The target was a glutaredoxin family protein from Chloroflexota.

Target sequence: MSREVTLYTRSDCGLCNEAIEELWMLRGSLGFTLVSRNVDDDPALIERYNDVVPVIAVGDHVVAHAPIDFTNLRDALSAALG

Starting nanobody, numbered sequentially along the chain: QVQLVESGGALVQPGGSLRLSCAASGFTDNDYYLRWYRQAPGKEREWVAGMDTRVGWKSYEDSVKGRFTISRDDARNTVYLQMNSLKPEDTAVYYCNVLDGDEYWGQGTQVTVSS

All structures and effects on binding described here were computed predictions, and none was measured.

## Mutant 1: R54N+D100G

In the starting design, the first template, R54 in CDR2 sat near the like charge of target R27. D100 in CDR3 formed a salt bridge with that same arginine and lay against target W24. Predicted affinity following R54N+D100G turned out lower, and the template was retained. The mutant could not be placed reliably on the target. Losing the salt bridge may have outweighed any relief from repulsion, although the two substitutions were not tested separately.

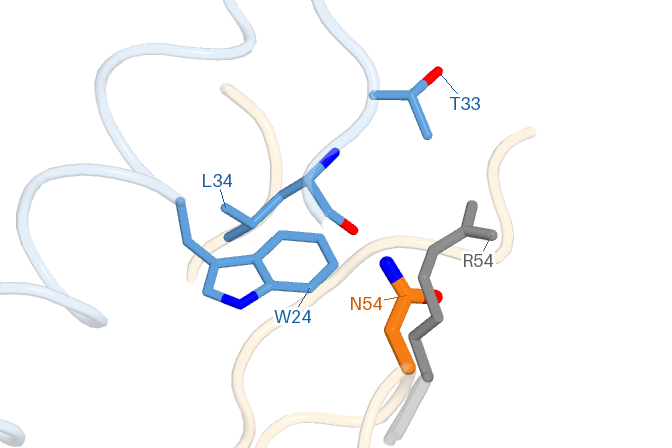
R54N is shown near target W24, T33 and L34, with the mutant laid onto the template's pose, the old side chain gray, the new one orange and target residues blue. In every panel, a dashed line is a polar contact in that particular model; some don't hold up in repeat predictions, and the text doesn't count them.

## Mutant 2: Y33W

Y33 in CDR1 rested against I20, E21 and W24 on a helix of the target. The Y33W mutant was predicted to bind less strongly and was set aside. Its binding geometry was uncertain. Tryptophan preserves aromatic character, but its double ring may have been too bulky for the space beside these three residues.

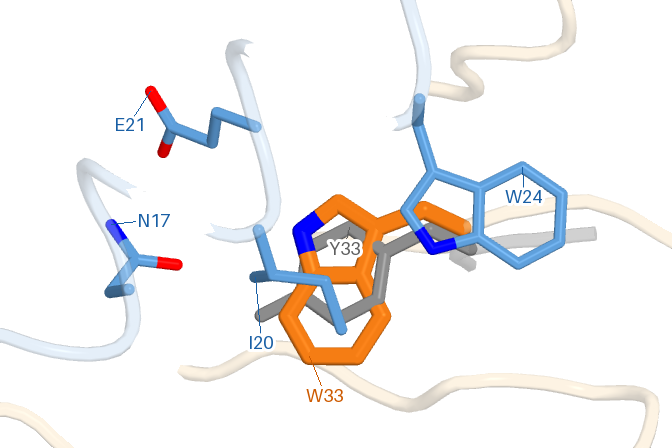
Y33W is shown with target N17, I20, E21 and W24.

## Mutant 3: D31E

D31 in CDR1 only grazed target W24. D31E brought no clear predicted gain or loss, so the template stayed. The glutamate was just as peripheral, and elsewhere framework W47 lost its contact with target N17. Lengthening the side chain while keeping its negative charge apparently offered the target little.

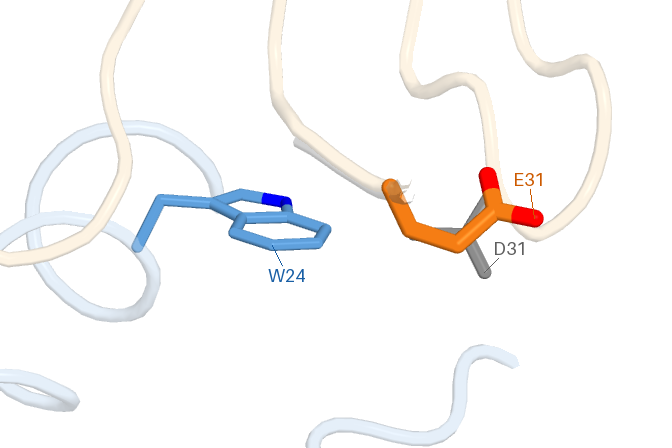
D31E is shown beside target W24.

## Mutant 4: Y33S

This substitution replaced the CDR1 ring that lay against target I20, E21 and W24 with a small polar side chain. With Y33S, the binder was expected to bind less tightly, and the tyrosine was kept. No dependable arrangement of the complex emerged. Serine probably left uncovered much of the helix surface that the ring had buried.

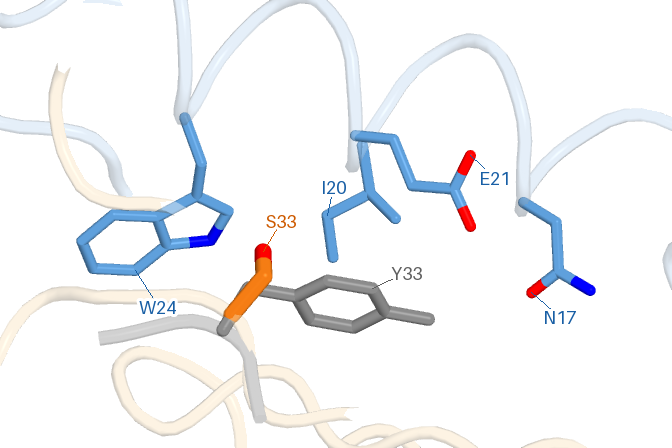
Y33S, laid onto the template's pose, is shown with target N17, I20, E21 and W24.

## Mutant 5: Y32L+L99T

Y32 in CDR1 had only marginal contact with target W24, while L99 in CDR3 nestled against target E21 and M25. Against the template, Y32L+L99T lost on predicted affinity and was discarded. Its position on the target was unresolved. The shorter, more polar threonine may have been a poorer partner for the methionine, but the lost ring at position 32 could also have been responsible.

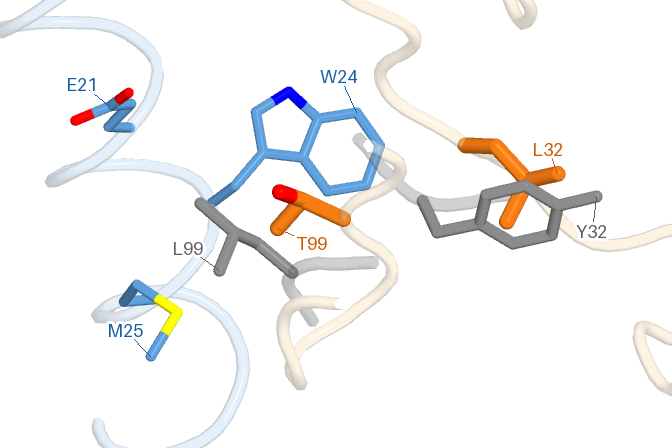
Y32L+L99T is shown with target E21, W24 and M25.

## Mutant 6: D31F+Y32W

The CDR1 neighbors D31 and Y32 both sat at the fringe of the interface, just brushing target W24. Computed affinity following D31F+Y32W came out lower, leaving the template unchanged. The model could not settle on how this mutant bound. Adding aromatic bulk near a tryptophan does not guarantee stacking, and here it may have crowded the loop.

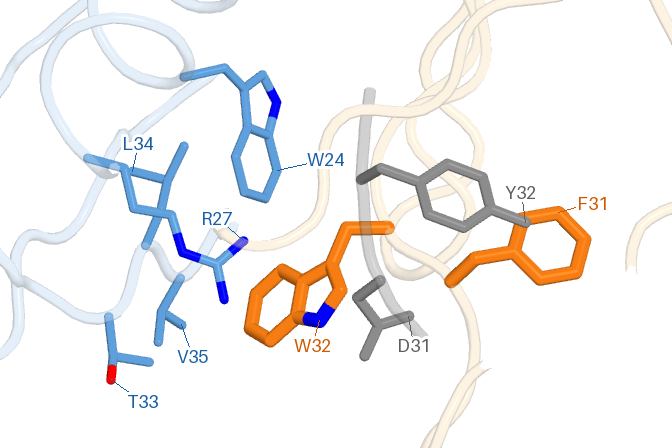
D31F+Y32W is shown with target W24, R27, T33, L34 and V35.

## Mutant 7: Y32V+L99F

This pair removed the CDR1 ring that skimmed target W24 and put a ring in place of the CDR3 leucine that contacted target E21 and M25. The Y32V+L99F mutant was predicted to bind less strongly and was not pursued. Its contacts could not be assigned with confidence. Both new side chains were hydrophobic, so a mismatch in shape at either site was a plausible cause.

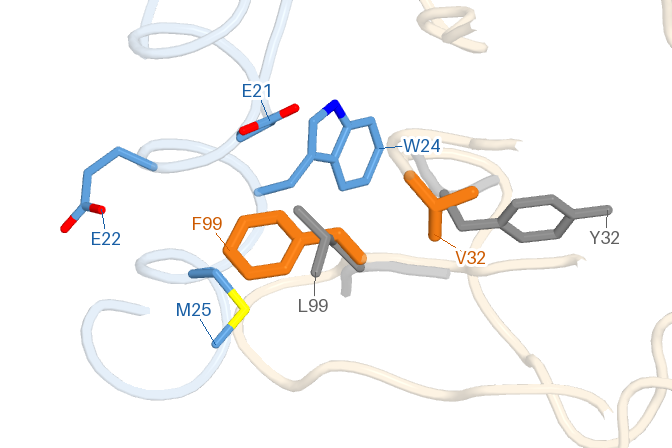
Y32V+L99F, laid onto the template's pose, is shown with target E21, E22, W24 and M25.

## Mutant 8: Y33F

This substitution removed only the hydroxyl from the CDR1 tyrosine that met target I20, E21 and W24. The predicted verdict on Y33F was roughly no gain and no loss, and the template kept Y33. The mutant's placement was uncertain, so the tie deserved caution. Alongside the tryptophan and serine results, it suggested that a ring of this size mattered more than the hydroxyl.

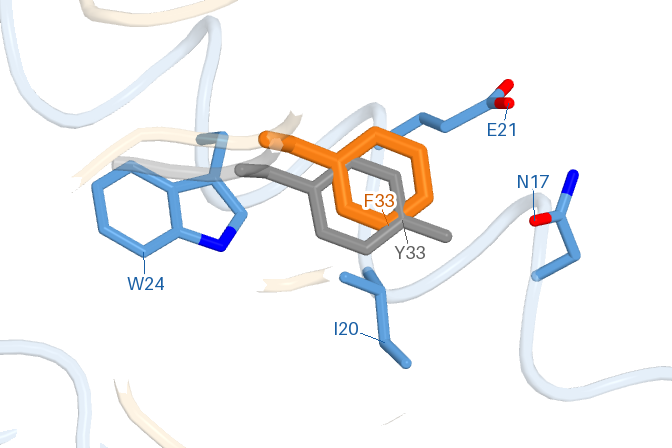
Y33F is shown with target N17, I20, E21 and W24.

## Mutant 9: W57Y

W57 in CDR2 leaned on C16, N17 and I20 of the target helix. With W57Y, the binder was expected to bind more tightly, and this mutant became the template. The tyrosine still contacted I20, reached T9 on a target strand and hydrogen-bonded to N17. The contact with C16 dropped away, as did the one between framework W47 and target N17. A smaller ring with a polar tip seemed to suit this partly polar surface where helix meets strand.

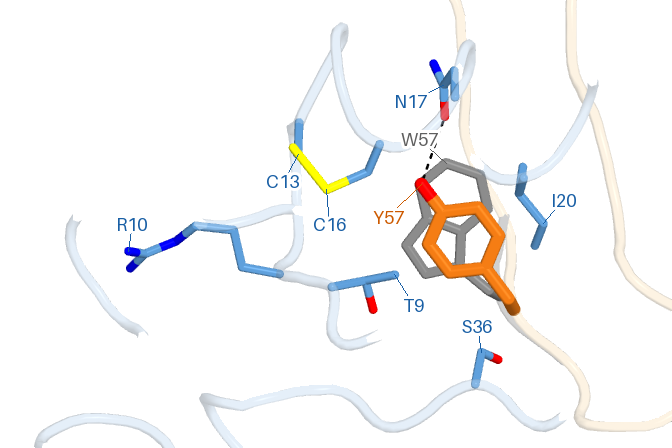
W57Y is shown with target residues including T9, C16, N17 and I20.

## Mutant 10: D31L+D52M

D31 in CDR1 lay at the edge of target W24. In CDR2, D52 sat against target I20 and W24 and made a hydrogen bond to the tryptophan. Against the new template, D31L+D52M lost heavily on predicted affinity and was rejected. No trustworthy model of its complex was obtained. Both substitutions traded an acid for a hydrophobic side chain. The loss of the carboxylate that bonded to W24 was the likelier cause, though this pair could not establish it.

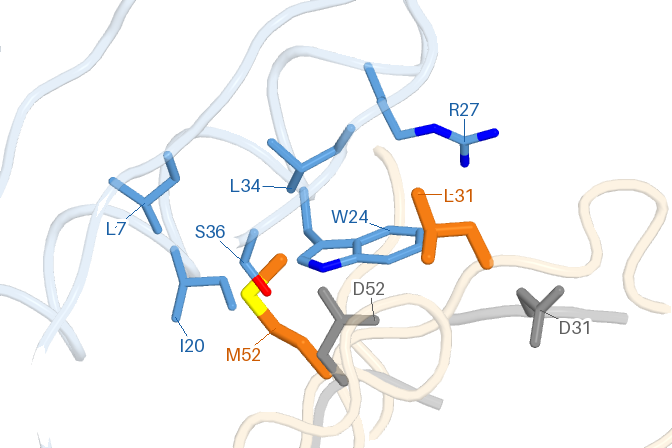
D31L+D52M, laid onto the template's pose, is shown with target residues including I20, W24, L34 and S36.

## Mutant 11: Y57M

The recently introduced Y57 in CDR2 contacted target T9 and I20 and hydrogen-bonded to target N17. Modelled affinity following Y57M turned out lower, so the tyrosine remained. Where the methionine would lie was unclear. Its flexible chain offered neither a flat ring nor a hydroxyl, which suggested that hydrophobicity alone was not enough here.

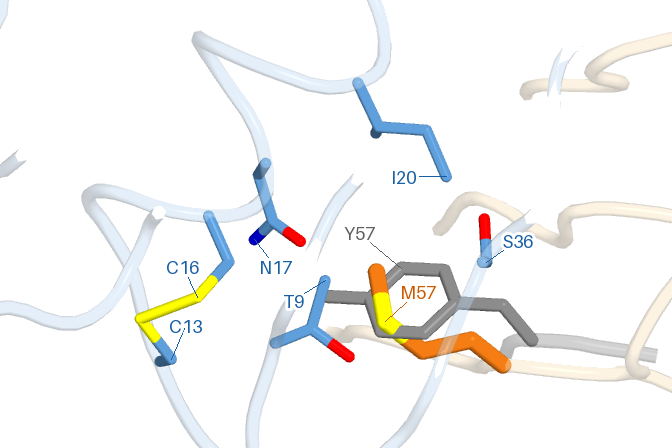
Y57M is shown with target residues including T9, C16, N17 and I20.

## Mutant 12: D52I+V55N

Both positions were in CDR2, where D52 touched target I20 and W24, hydrogen-bonding to the latter, and V55 rested on S36 in a target strand. The D52I+V55N mutant was computed to bind less strongly and was not carried forward. The prediction left its binding mode in doubt. An isoleucine side chain cannot accept a hydrogen bond from W24, which may explain the decline, while the asparagine's part remained unknown.

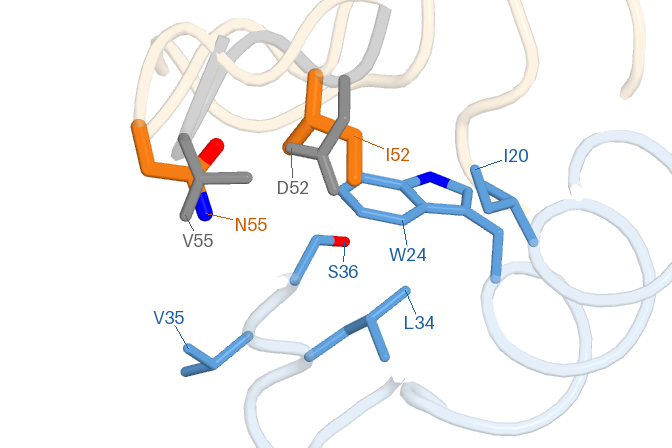
D52I+V55N is shown with target I20, W24, L34, V35 and S36.

## Mutant 13: Y32I

Here Y32, the CDR1 residue in glancing contact with target W24, was changed on its own. Y32I was a mutant to drop, since it was predicted to bind worse than the template. It could not be positioned with any certainty, and so slight an original contact did not explain the loss. Every mutant lacking this tyrosine had fared worse, perhaps because it helped shape the loop that presents Y33.

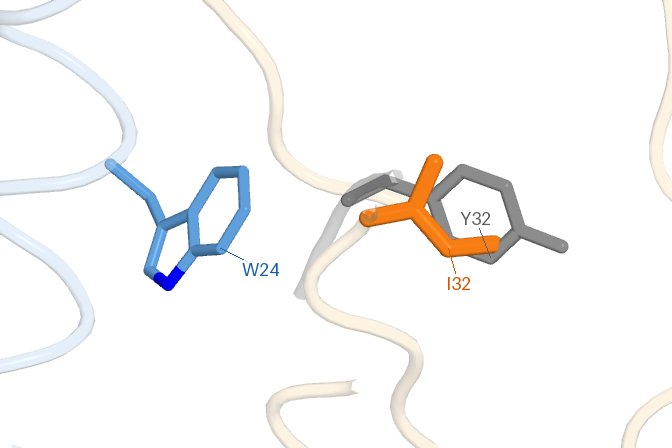
Y32I is shown beside target W24.

## Mutant 14: R54T+Y57T

In this template's CDR2, R54 only just reached target L34, whereas Y57 lay against target T9 and I20 and hydrogen-bonded to target N17. With R54T+Y57T, the binder was expected to bind less tightly, and the template stood. The modelled complex was unreliable. Threonine has a hydroxyl but lacks the tyrosine's reach and flat face, so position 57 was the more likely source of the loss, although R54T may have contributed.

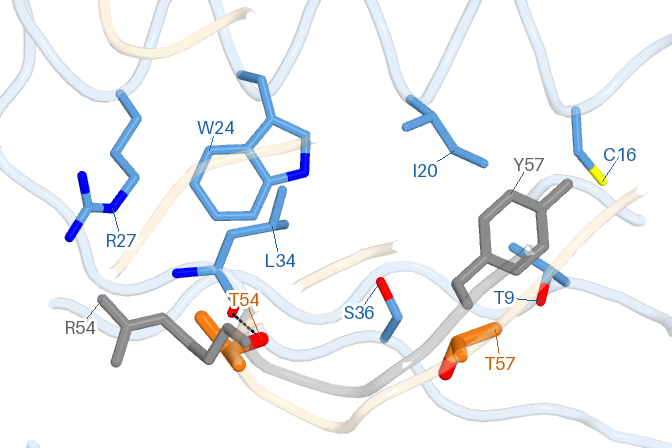
R54T+Y57T is shown with target residues including T9, I20, W24 and L34.

## Mutant 15: D52L

This substitution altered only D52, the CDR2 acid that contacted target I20 and hydrogen-bonded to target W24. Against the template, D52L lost by a wide margin on predicted affinity and was abandoned. No convincing bound arrangement was found. Leucine has a branched shape much like aspartate's, so the result pointed to the missing polar group. Despite its hydrophobic surroundings, this position seemed to need an acceptor for the ring NH of W24.

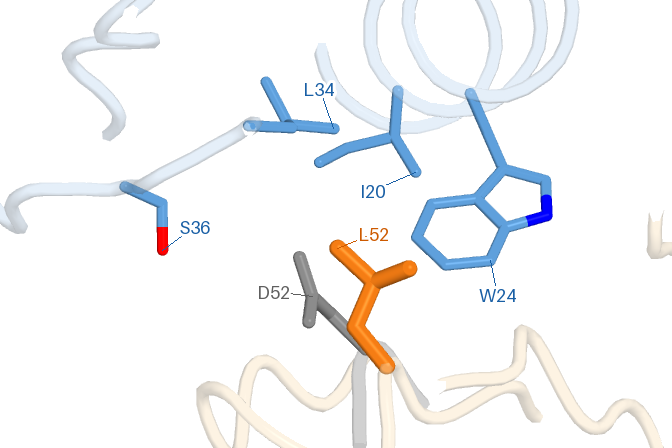
D52L is shown with target I20, W24, L34 and S36.

## Mutant 16: Y33R+R54Y

Y33 in CDR1 covered target I20, E21 and W24, while R54 in CDR2 made only light contact with target L34. Predicted affinity following Y33R+R54Y turned out far lower, and neither substitution was kept. The mutant's orientation was poorly defined. Arginine might in principle pair with E21, but it gave up the ring and added positive charge near binder R35, which had formed a salt bridge to that glutamate in the starting design. The share due to R54Y could not be separated.

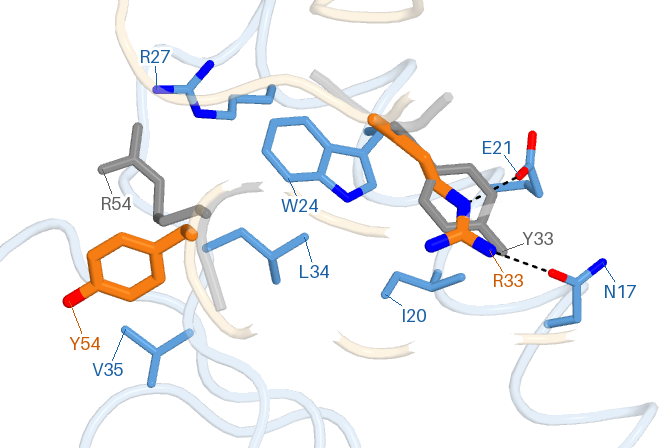
Y33R+R54Y is shown with target residues including I20, E21, W24, R27 and L34.

## Mutant 17: L99F

L99, the CDR3 residue lying against target E21 and M25, was now replaced alone. The L99F mutant was predicted to bind far less strongly, so the leucine stayed. The model gave no firm placement for it. A large, rigid ring may not have fitted against the helix here. Together with the earlier threonine-containing mutant, this suggested a preference for a medium-sized aliphatic side chain.

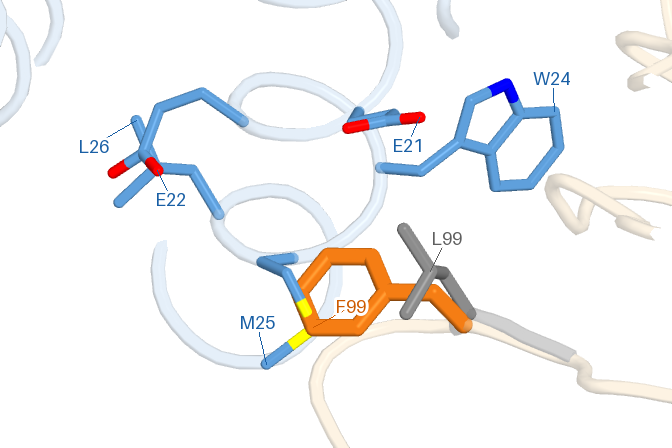
L99F, laid onto the template's pose, is shown with target E21, E22, W24, M25 and L26.

## Mutant 18: D31N

This substitution turned the CDR1 aspartate at the margin of target W24 into its neutral amide. D31N was a keeper, predicted to bind the target better, and it joined W57Y in the template. The asparagine still made only slight contact with W24, so the contacts did not account for the gain. Since glutamate had changed little, removing the charge while staying small and polar may have helped.

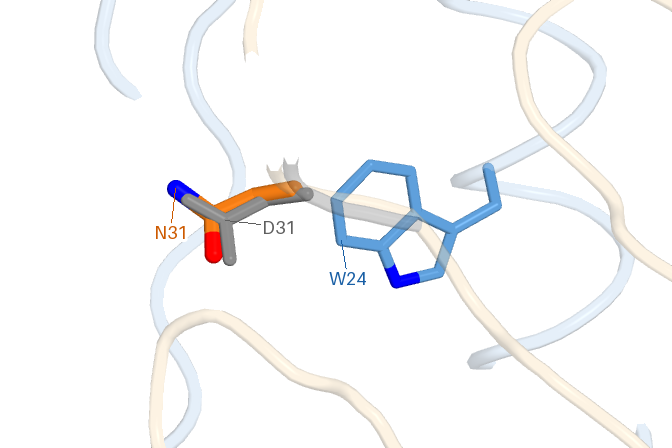
D31N is shown beside target W24.

## Mutant 19: D52E+V55S

In CDR2, D52 contacted target I20 and W24 and hydrogen-bonded to W24, while V55 lay against V35 and S36 on the target strand. With D52E+V55S, the binder was expected to bind more tightly, and both substitutions were adopted.

E52 preserved the aspartate's contacts and also hydrogen-bonded to target S36, a bond that D52 had made in the starting design but not in this template. S55 touched S36 but no longer V35. Elsewhere, binder N31 settled against target W24 and binder Y57 gained contact with target C16, while binder D29 lost its salt bridge to target R27. The longer acid may have spanned helix and strand more easily, with the small serine making room, but neither substitution could be credited alone.

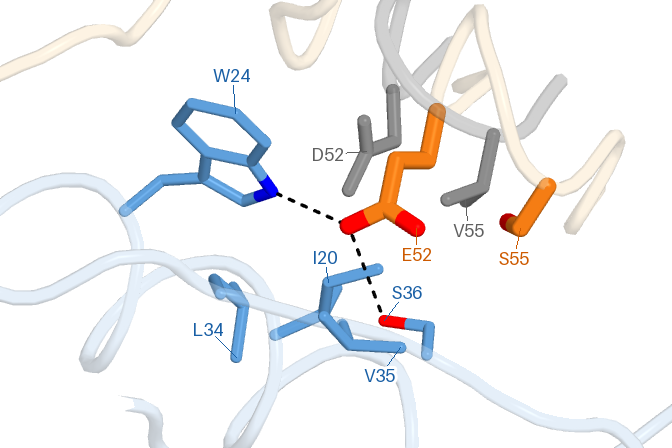
D52E+V55S is shown with target I20, W24, L34, V35 and S36.

## The resulting design

The best design overall carried D31N+D52E+V55S+W57Y. It was predicted to bind far better than the starting nanobody, with moderate confidence in its modelled interface.

Final sequence: QVQLVESGGALVQPGGSLRLSCAASGFTDNNYYLRWYRQAPGKEREWVAGMETRSGYKSYEDSVKGRFTISRDDARNTVYLQMNSLKPEDTAVYYCNVLDGDEYWGQGTQVTVSS

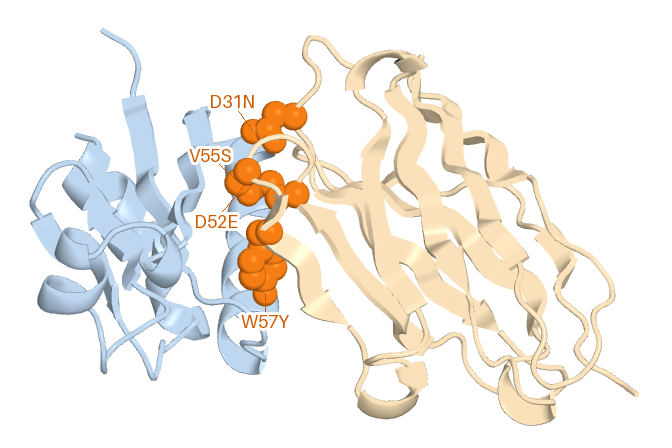
The whole final complex is shown with the target pale blue, the binder pale orange and the side chains that differ from the start as orange spheres.

## What the target wanted from a binder

The predictions favored a binder that covered the target's helical face from C16 to R27, especially I20, E21 and W24, and reached the strand residues T9 and S36. On the binder, they favored a single aromatic ring at position 33, leucine at 99 against target E21 and M25, and tyrosine at 57 for both its ring and its hydrogen bond to the backbone of target N17. Position 52 was best served by an acid able to hydrogen-bond to target W24, and the best design paired glutamate there with serine at 55. At the edge, a small neutral amide was preferred at 31 and tyrosine at 32.

In the final model, binder R35, K65 and D100 formed salt bridges with target E21, D12 and R27, respectively. Binder W47 and S59 met target N17, and the backbone of binder G101 hydrogen-bonded to that of target W24. None of these binder residues was changed on its own, so their individual importance was untested.

The predictions argued most strongly against a hydrophobic side chain at binder position 52 and phenylalanine at 99. They also disfavored a much larger or smaller residue at 33, giving up the ring at 57, and replacing Y32. Overall, they favored modest changes that preserved ring contacts and hydrogen bonds over added hydrophobic bulk.